Antibody Fv design against a Niabella BON domain-containing protein

The binder covers a surface made of short, threonine-rich strands, the loops beside them and a run of prolines, with a few charged side chains among them. The target is a BON domain-containing protein from Niabella, possibly one domain of it.

Target sequence: MIAFAAFVFALPACKGKSDADIKKDVDTKLATNPDFSGLTSDVKDGAVTITGTVKDDATKTAVDPAVKEVKGVKSVINEATVPPPPPPRLLQQPTA

Starting Fv: VH: QVQLKESGPGLVAPSQSLSITCTVSGFSLTKYIVNWIRQPPGKGLEWLGMINRYGSTNYNSALKSRLSITKDNSKSQVFLKMNSLQTDDTARYYCARPDPGLKSPRLLAYWGQGTLVTVSA VL: DIQMTQTTSSLSASLGDRVTISCRASHDIGYLLNWYQQKPDGTLKLLIYYAYYLYSGVPSRFSGSGSGTDYSLTISNLEQEDVATYFCQQSYKKLATFGGGTKLEIK

Folding the sequences together gives this model.
């Protein structure tokens, strides 16, 4: 009697999170900081693209390390925009 | 000559699904995001969601369970589907696109004319 | 969620007037406040972005002001073509919300 030991060729489980799961966790991470509340994430093959607007350059710079803390993130493409400063108050119009 | 034009069913019965098509010209859906907004009669504007250049979506959380946004890049079409319609889903539905120079996905520089959808028995 | 409030729902003014339309946010939105014009036929266009900056092609008689939670749109030298409903919108959070609108009429 021959014992048949079948090596089931288990497909490697997609051990990593799906891009949808990474997006969910990135969005949760972004929600912990109110300064990131205007940011939108997109995930493709573990690369996270961040778009939207933040108040200042320091906030923009803080995005990358915050997103990189999320498991499954391979890279961060930071496309967040800092709006230009308000114009000088010298634009007050004269009145008759 | 950036143009967006919505095409929808006009009248839909309650509990059924809404399907609206946004046909775009003058730009590629592989490079630009598209937003959906609605306006009930006599009321303000409500953002519904968006689809980015890669096909990823974000939805208004209050409506997320009923919404689906998809697109066909080769046909220059974006599709809005909303399930389980109620009479308060009666609105003018718009698709809109940002200006890339402003780099804000919710800052809507280009709008379609809108299409009225009435939900009534 | 951020609520946007335009307490004046309609406003009547004469040609040549200066009018001011107010918008209040429930939270500080850091100048991420935008203004849209909706003509009577339903056509929408962007007027002002980031509270202060005129979008391309917008007449200079439109201006924006404000900070924090309180913002205003000013139309100087009112013209007939300015008959419209004006909406503020915050773009600070992912869920971009709009004010209820202010309808401007010429008497």
């Amino acid at each position: 009697m021959i014992a048949f030991a079948a090596f089931v060729f288990a497909l490697p489980a997609c051990k990593g999170k799906s891009d949808a799961d990474i997006k969910k966790d990135v969005d949760t991470k972004l929600a912990t900081n109110p300064d990131f509340s205007g940011l939108t994430s997109d995930v493709k093959d573990g690369a996270v693209t961040i778009t939207g607007t933040v108040k200042d350059d320091a906030t923009k710079t803080a995005v990358d390390p915050a997103v990189k803390e999320v498991k499954g993130v391979k890279s961060v493409i930071n496309e967040a925009t800092v709006p230009p400063p308000p114009p000088p108050r010298l634009l007050q119009q004269p009145t008759a | 000559q950036v143009q967006l034009k919505e095409s929808g069913p006009g009248l839909v019965a309650p509990s059924q699904s809404l399907s609206i098509t946004c046909t775009v010209s003058g730009f590629s859906l592989t490079k630009y995001i598209v937003n959906w907004i609605r306006q009930p009669p006599g009321k303000g504007l409500e953002w519904l969601g968006m689809i980015n250049r890669y096909g990823s979506t974000n939805y208004n959380s209050a409506l997320k369970s009923r919404l689906s946004i998809t697109k066909d890049n080769s046909k220059s079409q974006v599709f809005l589907k909303m399930n389980s319609l109620q009479t308060d889903d009666t609105a003018r539905y718009y698709c809109a696109r940002p200006d890339p120079g402003l780099k804000s996905p919710r800052l809507l520089a280009y709008w379609g004319q809108g299409t009225l959808v009435t939900v009534s028995a | 969620d951020i609520q946007m409030t335009q307490t004046t729902s309609s406003l009547s003014a004469s040609l040549g007037d200066r009018v001011t339309i107010s918008c209040r946010a429930s939270h500080d939105i850091g100048y991420l406040l935008n203004w849209y014009q909706q003509k009577p036929d339903g056509t929408l266009k962007l007027l002002i972005y980031y509270a202060y900056y005129l979008y391309s092609g917008v007449p200079s008689r439109f201006s924006g002001s404000g900070s924090g939670t309180d913002y205003s749109l000013t139309i100087s030298n009112l013209e007939q073509e300015d008959v419209a409903t004006y909406f503020c919108q915050q773009s600070y959070k992912k869920l971009a919300t709009f004010g209820g609108g202010t309808k401007l009429e010429i008497k």

All structures and binding effects here are computed, and none is measured. Binder residues are marked HC (heavy chain) or LC (light chain), and unmarked residues are the target's. Numbering is sequential along each chain. Each step alters the parent, meaning the best design so far.

Step 1 combines HC p.Ser104Asn/LC p.Leu32Phe. HC Ser104, in CDR-H3, grazes target Thr53, while LC Leu32, in CDR-L1, rests against Thr53 and Pro83. Introduced into this binder, the pair is a predicted improvement and becomes the parent. Both new side chains pack against Thr53, and LC Phe32 keeps Pro83 and adds Val54, while several hydrogen bonds rearrange elsewhere. Fuller packing probably helps, though neither change can be credited alone.

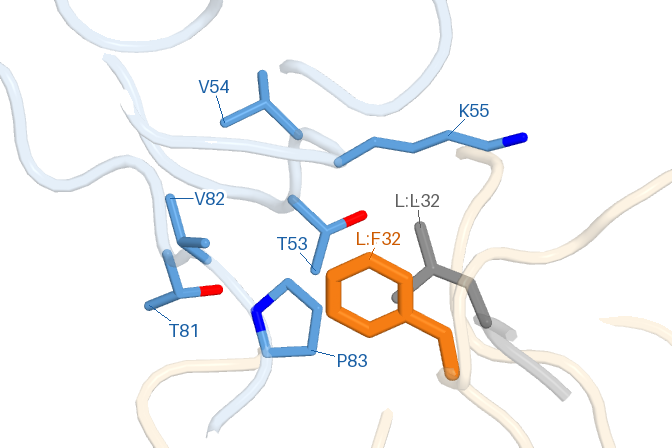
LC p.Leu32Phe near target Thr53, Val54 and Pro83, with the old side chain gray, the new one orange and the target blue. Each close-up shows one of several predicted models, with close polar atoms joined by dashes; the text follows the consensus of the predictions, so the two can differ.

Step 2 makes LC p.Tyr31Asp/p.Tyr50Ala/p.Tyr53Leu in CDR-L1 and CDR-L2. These tyrosines cover target Pro84, Pro86 and Pro87, and LC Tyr53 hydrogen-bonds to the Pro85 backbone. In this variant, predicted recognition is far poorer, and the parent stays. No reliable placement emerges. Aromatic rings stack well on prolines, so removing three plausibly takes away an anchor.

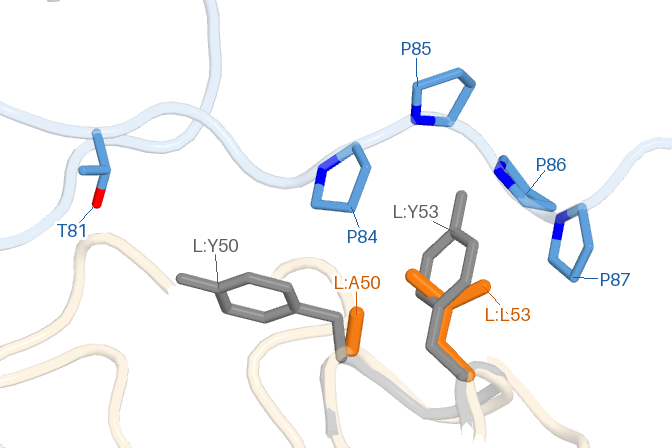
LC p.Tyr50Ala/p.Tyr53Leu, laid onto the parent's pose beside target Pro84 to Pro87.

Step 3 tries HC p.Asn58Arg/LC p.Tyr31Met/p.Tyr52Leu. HC Asn58, in CDR-H2, hydrogen-bonds to target Thr40; both tyrosines touch Pro86, and LC Tyr52 also meets Pro87. Modelled engagement is greatly reduced relative to the parent, so the set is dropped. The complex is too uncertain to assign contacts, but lost rings or a bulky arginine could be responsible.

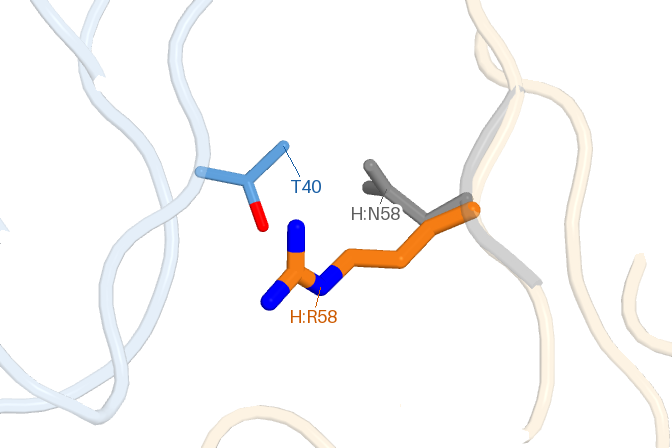
HC p.Asn58Arg, laid onto the parent's pose beside target Thr40.

Step 4 introduces LC p.Asp28Ser/p.Tyr50Phe/p.Tyr92Leu. LC Asp28 forms a salt bridge with target Lys55, and LC Tyr50 lies on Pro84. LC Tyr92, in CDR-L3, touches Lys55 and bonds through its backbone to Thr53. Versus the parent, the variant is predicted to bind far worse and is discarded. Its pose is unresolved, though disturbing two partners of Lys55 is a possible cause.

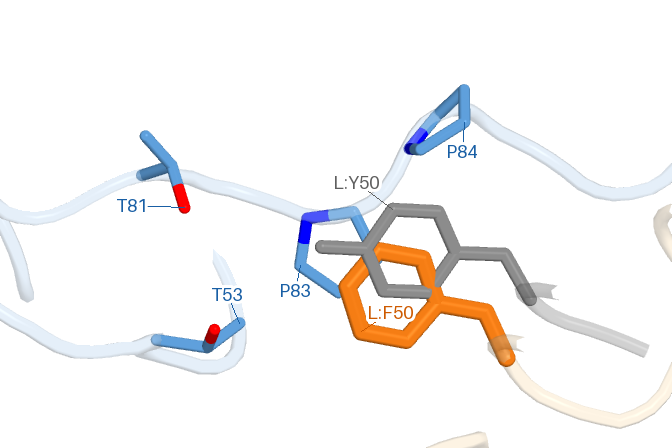
LC p.Tyr50Phe near target Pro83 and Pro84.

Step 5 pairs HC p.Asn52Tyr/LC p.Tyr52Val. HC Asn52 hydrogen-bonds to target Asp42, and LC Tyr52 lies against Pro86 and Pro87. The pair has essentially no effect on computed binding and is not kept. HC Tyr52 packs against Thr40 and Asp42 and bonds to Thr40, while LC Val52 still reaches both prolines. CDR-H2 gains contacts as CDR-L3 loses two hydrogen bonds, so the effects may cancel.

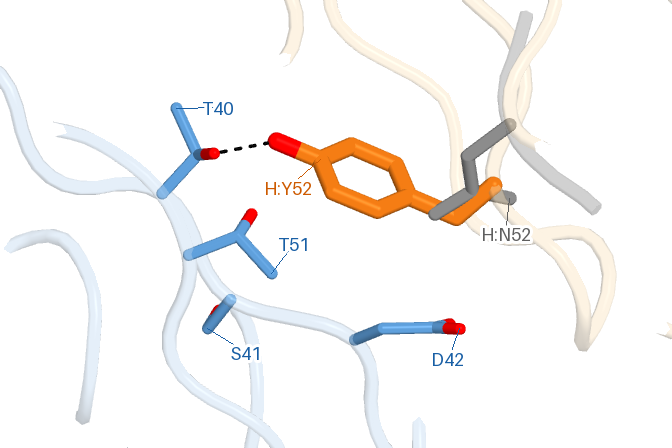
HC p.Asn52Tyr near target Thr40 and Asp42.

Step 6 makes LC p.Gly30Tyr in CDR-L1, where the glycine only brushes target Lys55 and Pro83. When it is introduced, the modelled complex is much tighter, and this design becomes the parent. The ring lies against Lys55. LC Phe32 gains Val82, LC Tyr92 gains Val54 and LC Lys93 bonds to the Pro34 backbone, although HC Asn104 loses its Thr53 packing. The tyrosine probably fills empty space along the lysine's hydrocarbon stem and helps seat nearby loops.

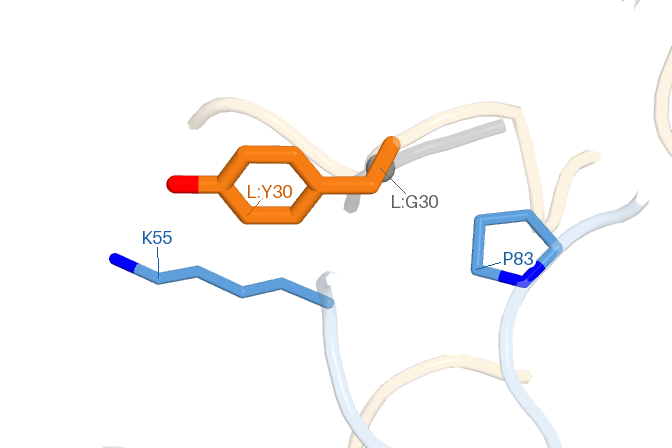
LC p.Gly30Tyr near target Lys55 and Pro83.

Step 7 combines HC p.Tyr54Lys/p.Lys103Asn/LC p.Tyr53Val. HC Tyr54 touches target Asp42, the HC Lys103 backbone bonds to Thr81, and LC Tyr53 spans Pro84, Pro85 and Pro87. In this binder, the set is a large predicted setback and is dropped. HC Lys54 forms a salt bridge with Asp42 and HC Asn103 holds Thr81, but LC Val53 makes no lasting contact and HC Asn52 loses its Asp42 bond. Those losses seem to outweigh the new charge pair.

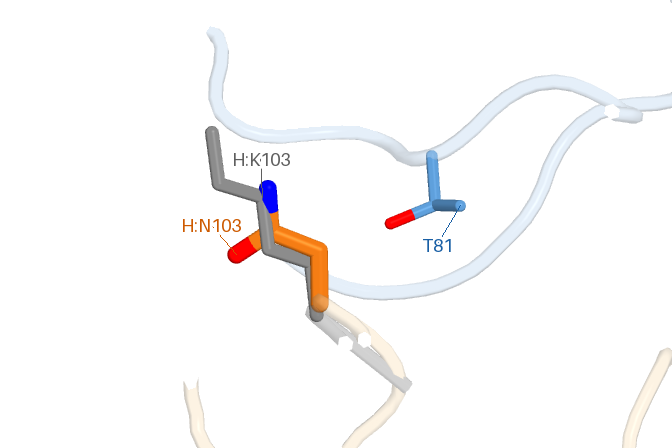
HC p.Lys103Asn beside target Thr81.

Step 8 tries HC p.Lys103His/LC p.Tyr50Phe, at residues contacting target Thr81 and Pro84 respectively. Predicted recognition is poorer in this variant, so the parent stays. Both contacts survive and the histidine adds packing on Thr81, while LC Lys93 loses its Pro34 bond. These small shifts do not clearly explain the decline.

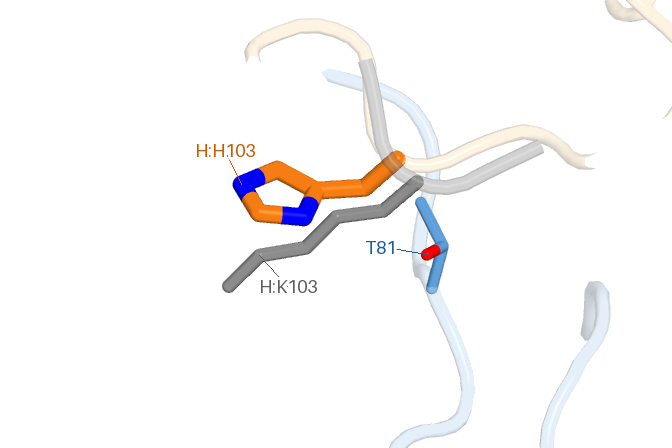
HC p.Lys103His beside target Thr81.

Step 9 introduces HC p.Ile33Val/p.Tyr54Phe/LC p.Ala96Ser. HC Tyr54 rests on target Asp42, whereas HC Ile33 in CDR-H1 and LC Ala96 in CDR-L3 have no consistent target partner. Computed engagement improves relative to the parent, and all three are carried forward. HC Phe54 reaches Thr49 as well as Asp42, the other two still lack partners, and the LC Lys93 bond to Pro34 is lost. The added packing may help, but indirect effects of the other changes cannot be excluded.

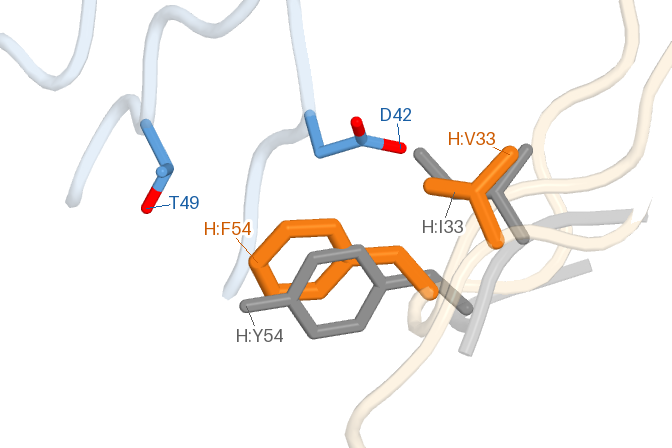
HC p.Ile33Val/p.Tyr54Phe with target Asp42 and Thr49.

Step 10 makes LC p.Tyr31Phe, removing the hydroxyl from a ring that sits on target Pro86. Versus the parent, it is expected to bind about equally well and is not adopted. Phenylalanine keeps the contact, suggesting that the hydroxyl contributes little.

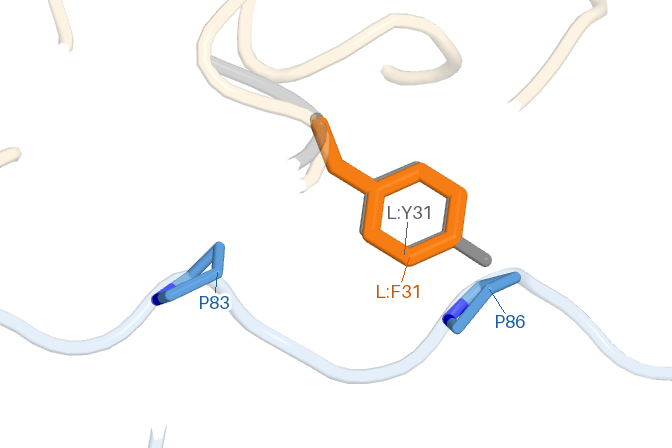
LC p.Tyr31Phe near target Pro83 and Pro86.

Step 11 combines HC p.Arg53Met/p.Phe54Ala/LC p.Tyr92Gly. HC Arg53 forms a salt bridge with target Glu79, HC Phe54 covers Asp42 and Thr49, and LC Tyr92 lies against Val54 and Lys55. The set greatly weakens predicted binding and is discarded. Both HC positions disengage, and LC Gly92 retains only the backbone bond to Thr53. Losing a charge pair and two packed rings probably explains this, in unknown proportions.

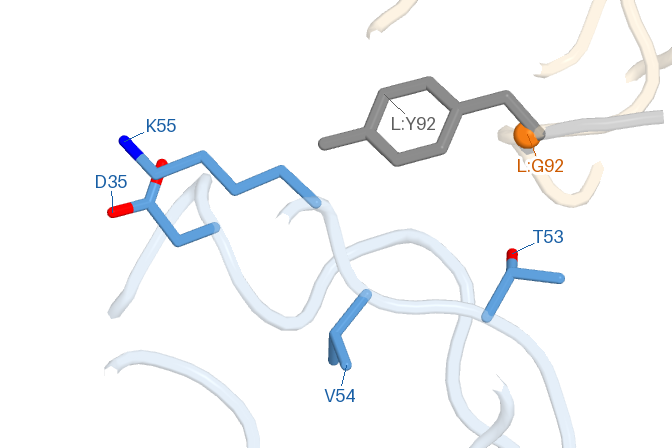
LC p.Tyr92Gly near target Thr53, Val54 and Lys55.

Step 12 tries LC p.Lys93Ser in CDR-L3, where the lysine touches and hydrogen-bonds to target Ser37. With this change, the modelled complex is about as tight as before, and the parent stays. Serine merely grazes Gly38, so the Ser37 contact appears dispensable.

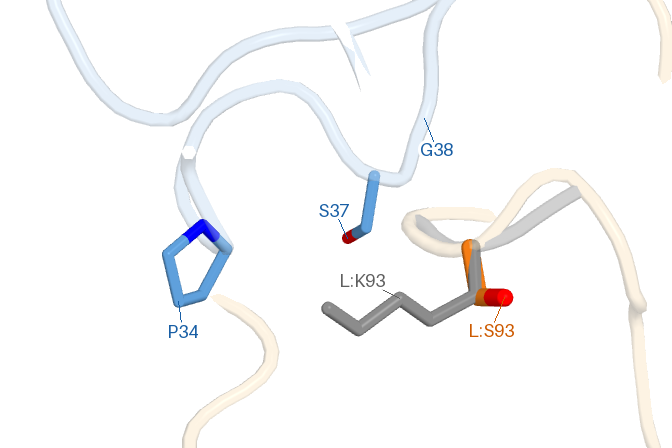
LC p.Lys93Ser near target Pro34, Ser37 and Gly38.

Step 13 pairs HC p.Ser56Gly/LC p.Tyr50Asn. HC Ser56, in CDR-H2, hydrogen-bonds to target Asp42, and LC Tyr50 covers Pro84. Introduced together, they are roughly neutral for predicted binding and are not kept. LC Asn50 still meets Pro84. Asp42 now bonds to the backbones of HC Arg53, HC Phe54 and HC Gly56, which may offset the lost hydrogen bonds of HC Asn52 and HC Asn58 and the lost Thr49 packing.

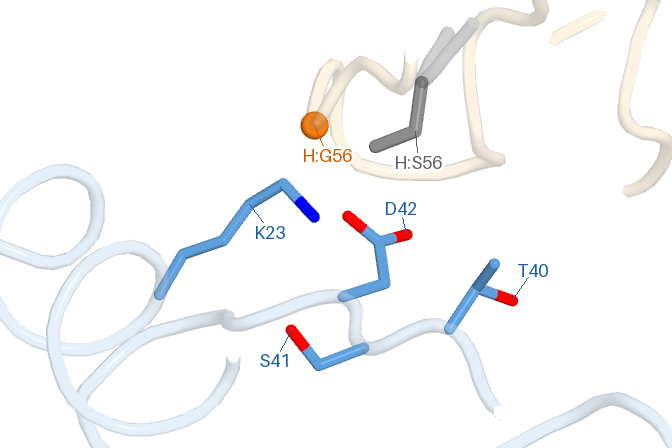
HC p.Ser56Gly near target Thr40 and Asp42.

Step 14 introduces HC p.Phe54Met/LC p.Ser91Ala/p.Tyr92Phe. HC Phe54 contacts target Asp42 and Thr49, LC Ser91 skims Thr53, and LC Tyr92 engages Thr53 to Lys55. This variant's computed recognition is poorer, and it is dropped. The two LC positions keep their contacts, but HC Met54 trades Thr49 for Lys44. The HC Arg53 salt bridge disappears, as do the HC Arg106 bond to Thr53 and HC Lys103 packing on Thr81. A looser heavy-chain fit is a plausible cause.

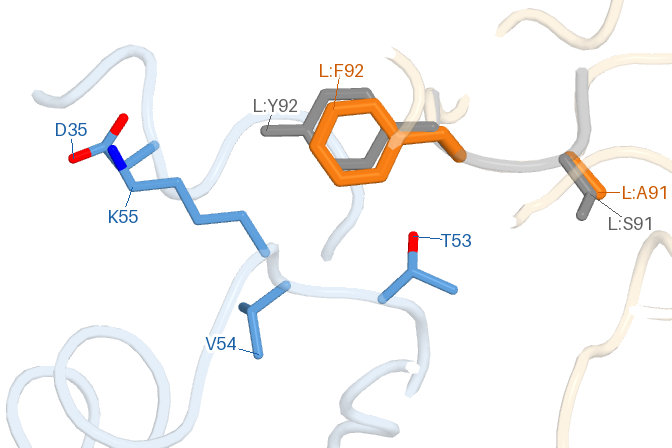
LC p.Ser91Ala/p.Tyr92Phe near target Thr53, Val54 and Lys55.

Step 15 makes HC p.Ser56Arg, replacing a serine that hydrogen-bonds to target Asp42. Versus the parent, it is predicted to bind worse and is not kept. Arginine forms a salt bridge with Asp42 but also presses against Lys23. Repulsion between the positive charges probably outweighs the bridge, a problem neither serine nor glycine poses.

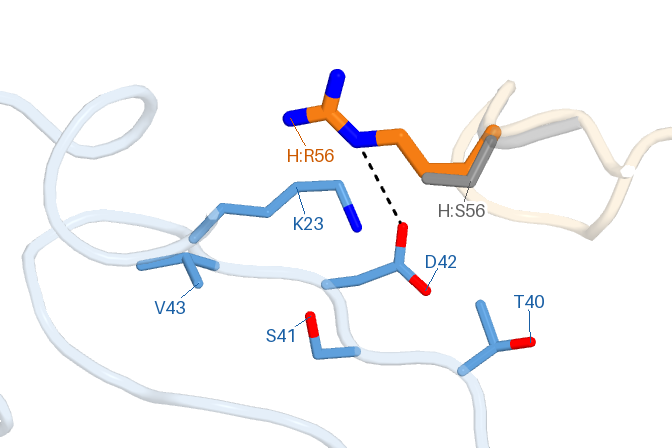
HC p.Ser56Arg near target Lys23 and Asp42.

The best design comes from step 9 and carries HC p.Ile33Val/p.Tyr54Phe/p.Ser104Asn and LC p.Gly30Tyr/p.Leu32Phe/p.Ala96Ser. It is predicted to bind far better than the starting Fv, with a confidently modelled interface.

Final Fv: VH: QVQLKESGPGLVAPSQSLSITCTVSGFSLTKYVVNWIRQPPGKGLEWLGMINRFGSTNYNSALKSRLSITKDNSKSQVFLKMNSLQTDDTARYYCARPDPGLKNPRLLAYWGQGTLVTVSA VL: DIQMTQTTSSLSASLGDRVTISCRASHDIYYFLNWYQQKPDGTLKLLIYYAYYLYSGVPSRFSGSGSGTDYSLTISNLEQEDVATYFCQQSYKKLSTFGGGTKLEIK

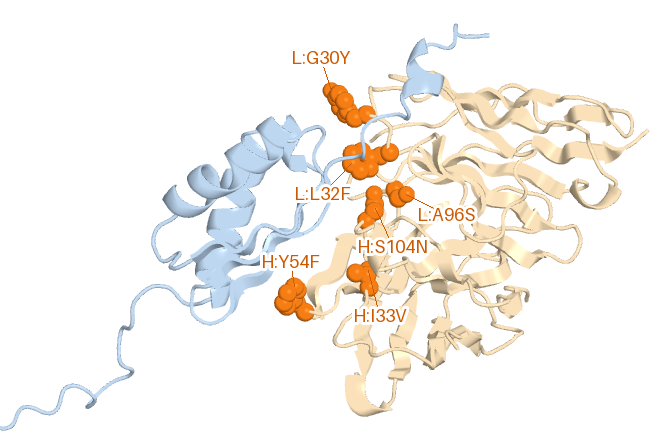
The whole final complex, with the target pale blue, the binder pale orange and side chains that differ from the start as orange spheres.

The predictions favor an aromatic light-chain surface over target Lys55 and the prolines. The clearest evidence is for LC Tyr30 against Lys55, beside LC Tyr92, with LC Phe32 reaching from Thr53 to Pro83. Along the prolines, LC position 31 accepts tyrosine or phenylalanine, and LC positions 50 and 52 tolerate smaller residues in some combinations. Every variant replacing LC Tyr53 or LC Tyr92 fares worse, although always alongside other changes.

On the heavy chain, the predictions favor keeping HC Arg53 opposite Glu79, HC Phe54 over Asp42 and Thr49, and hydrogen-bond donors around Asp42, with a small residue at HC position 56. CDR-H3 adds hydrogen bonds to Gly38, Thr53 and Thr81. The models argue against removing several interface rings together, and against reaching for Asp42 with a long positive side chain that also approaches target Lys23.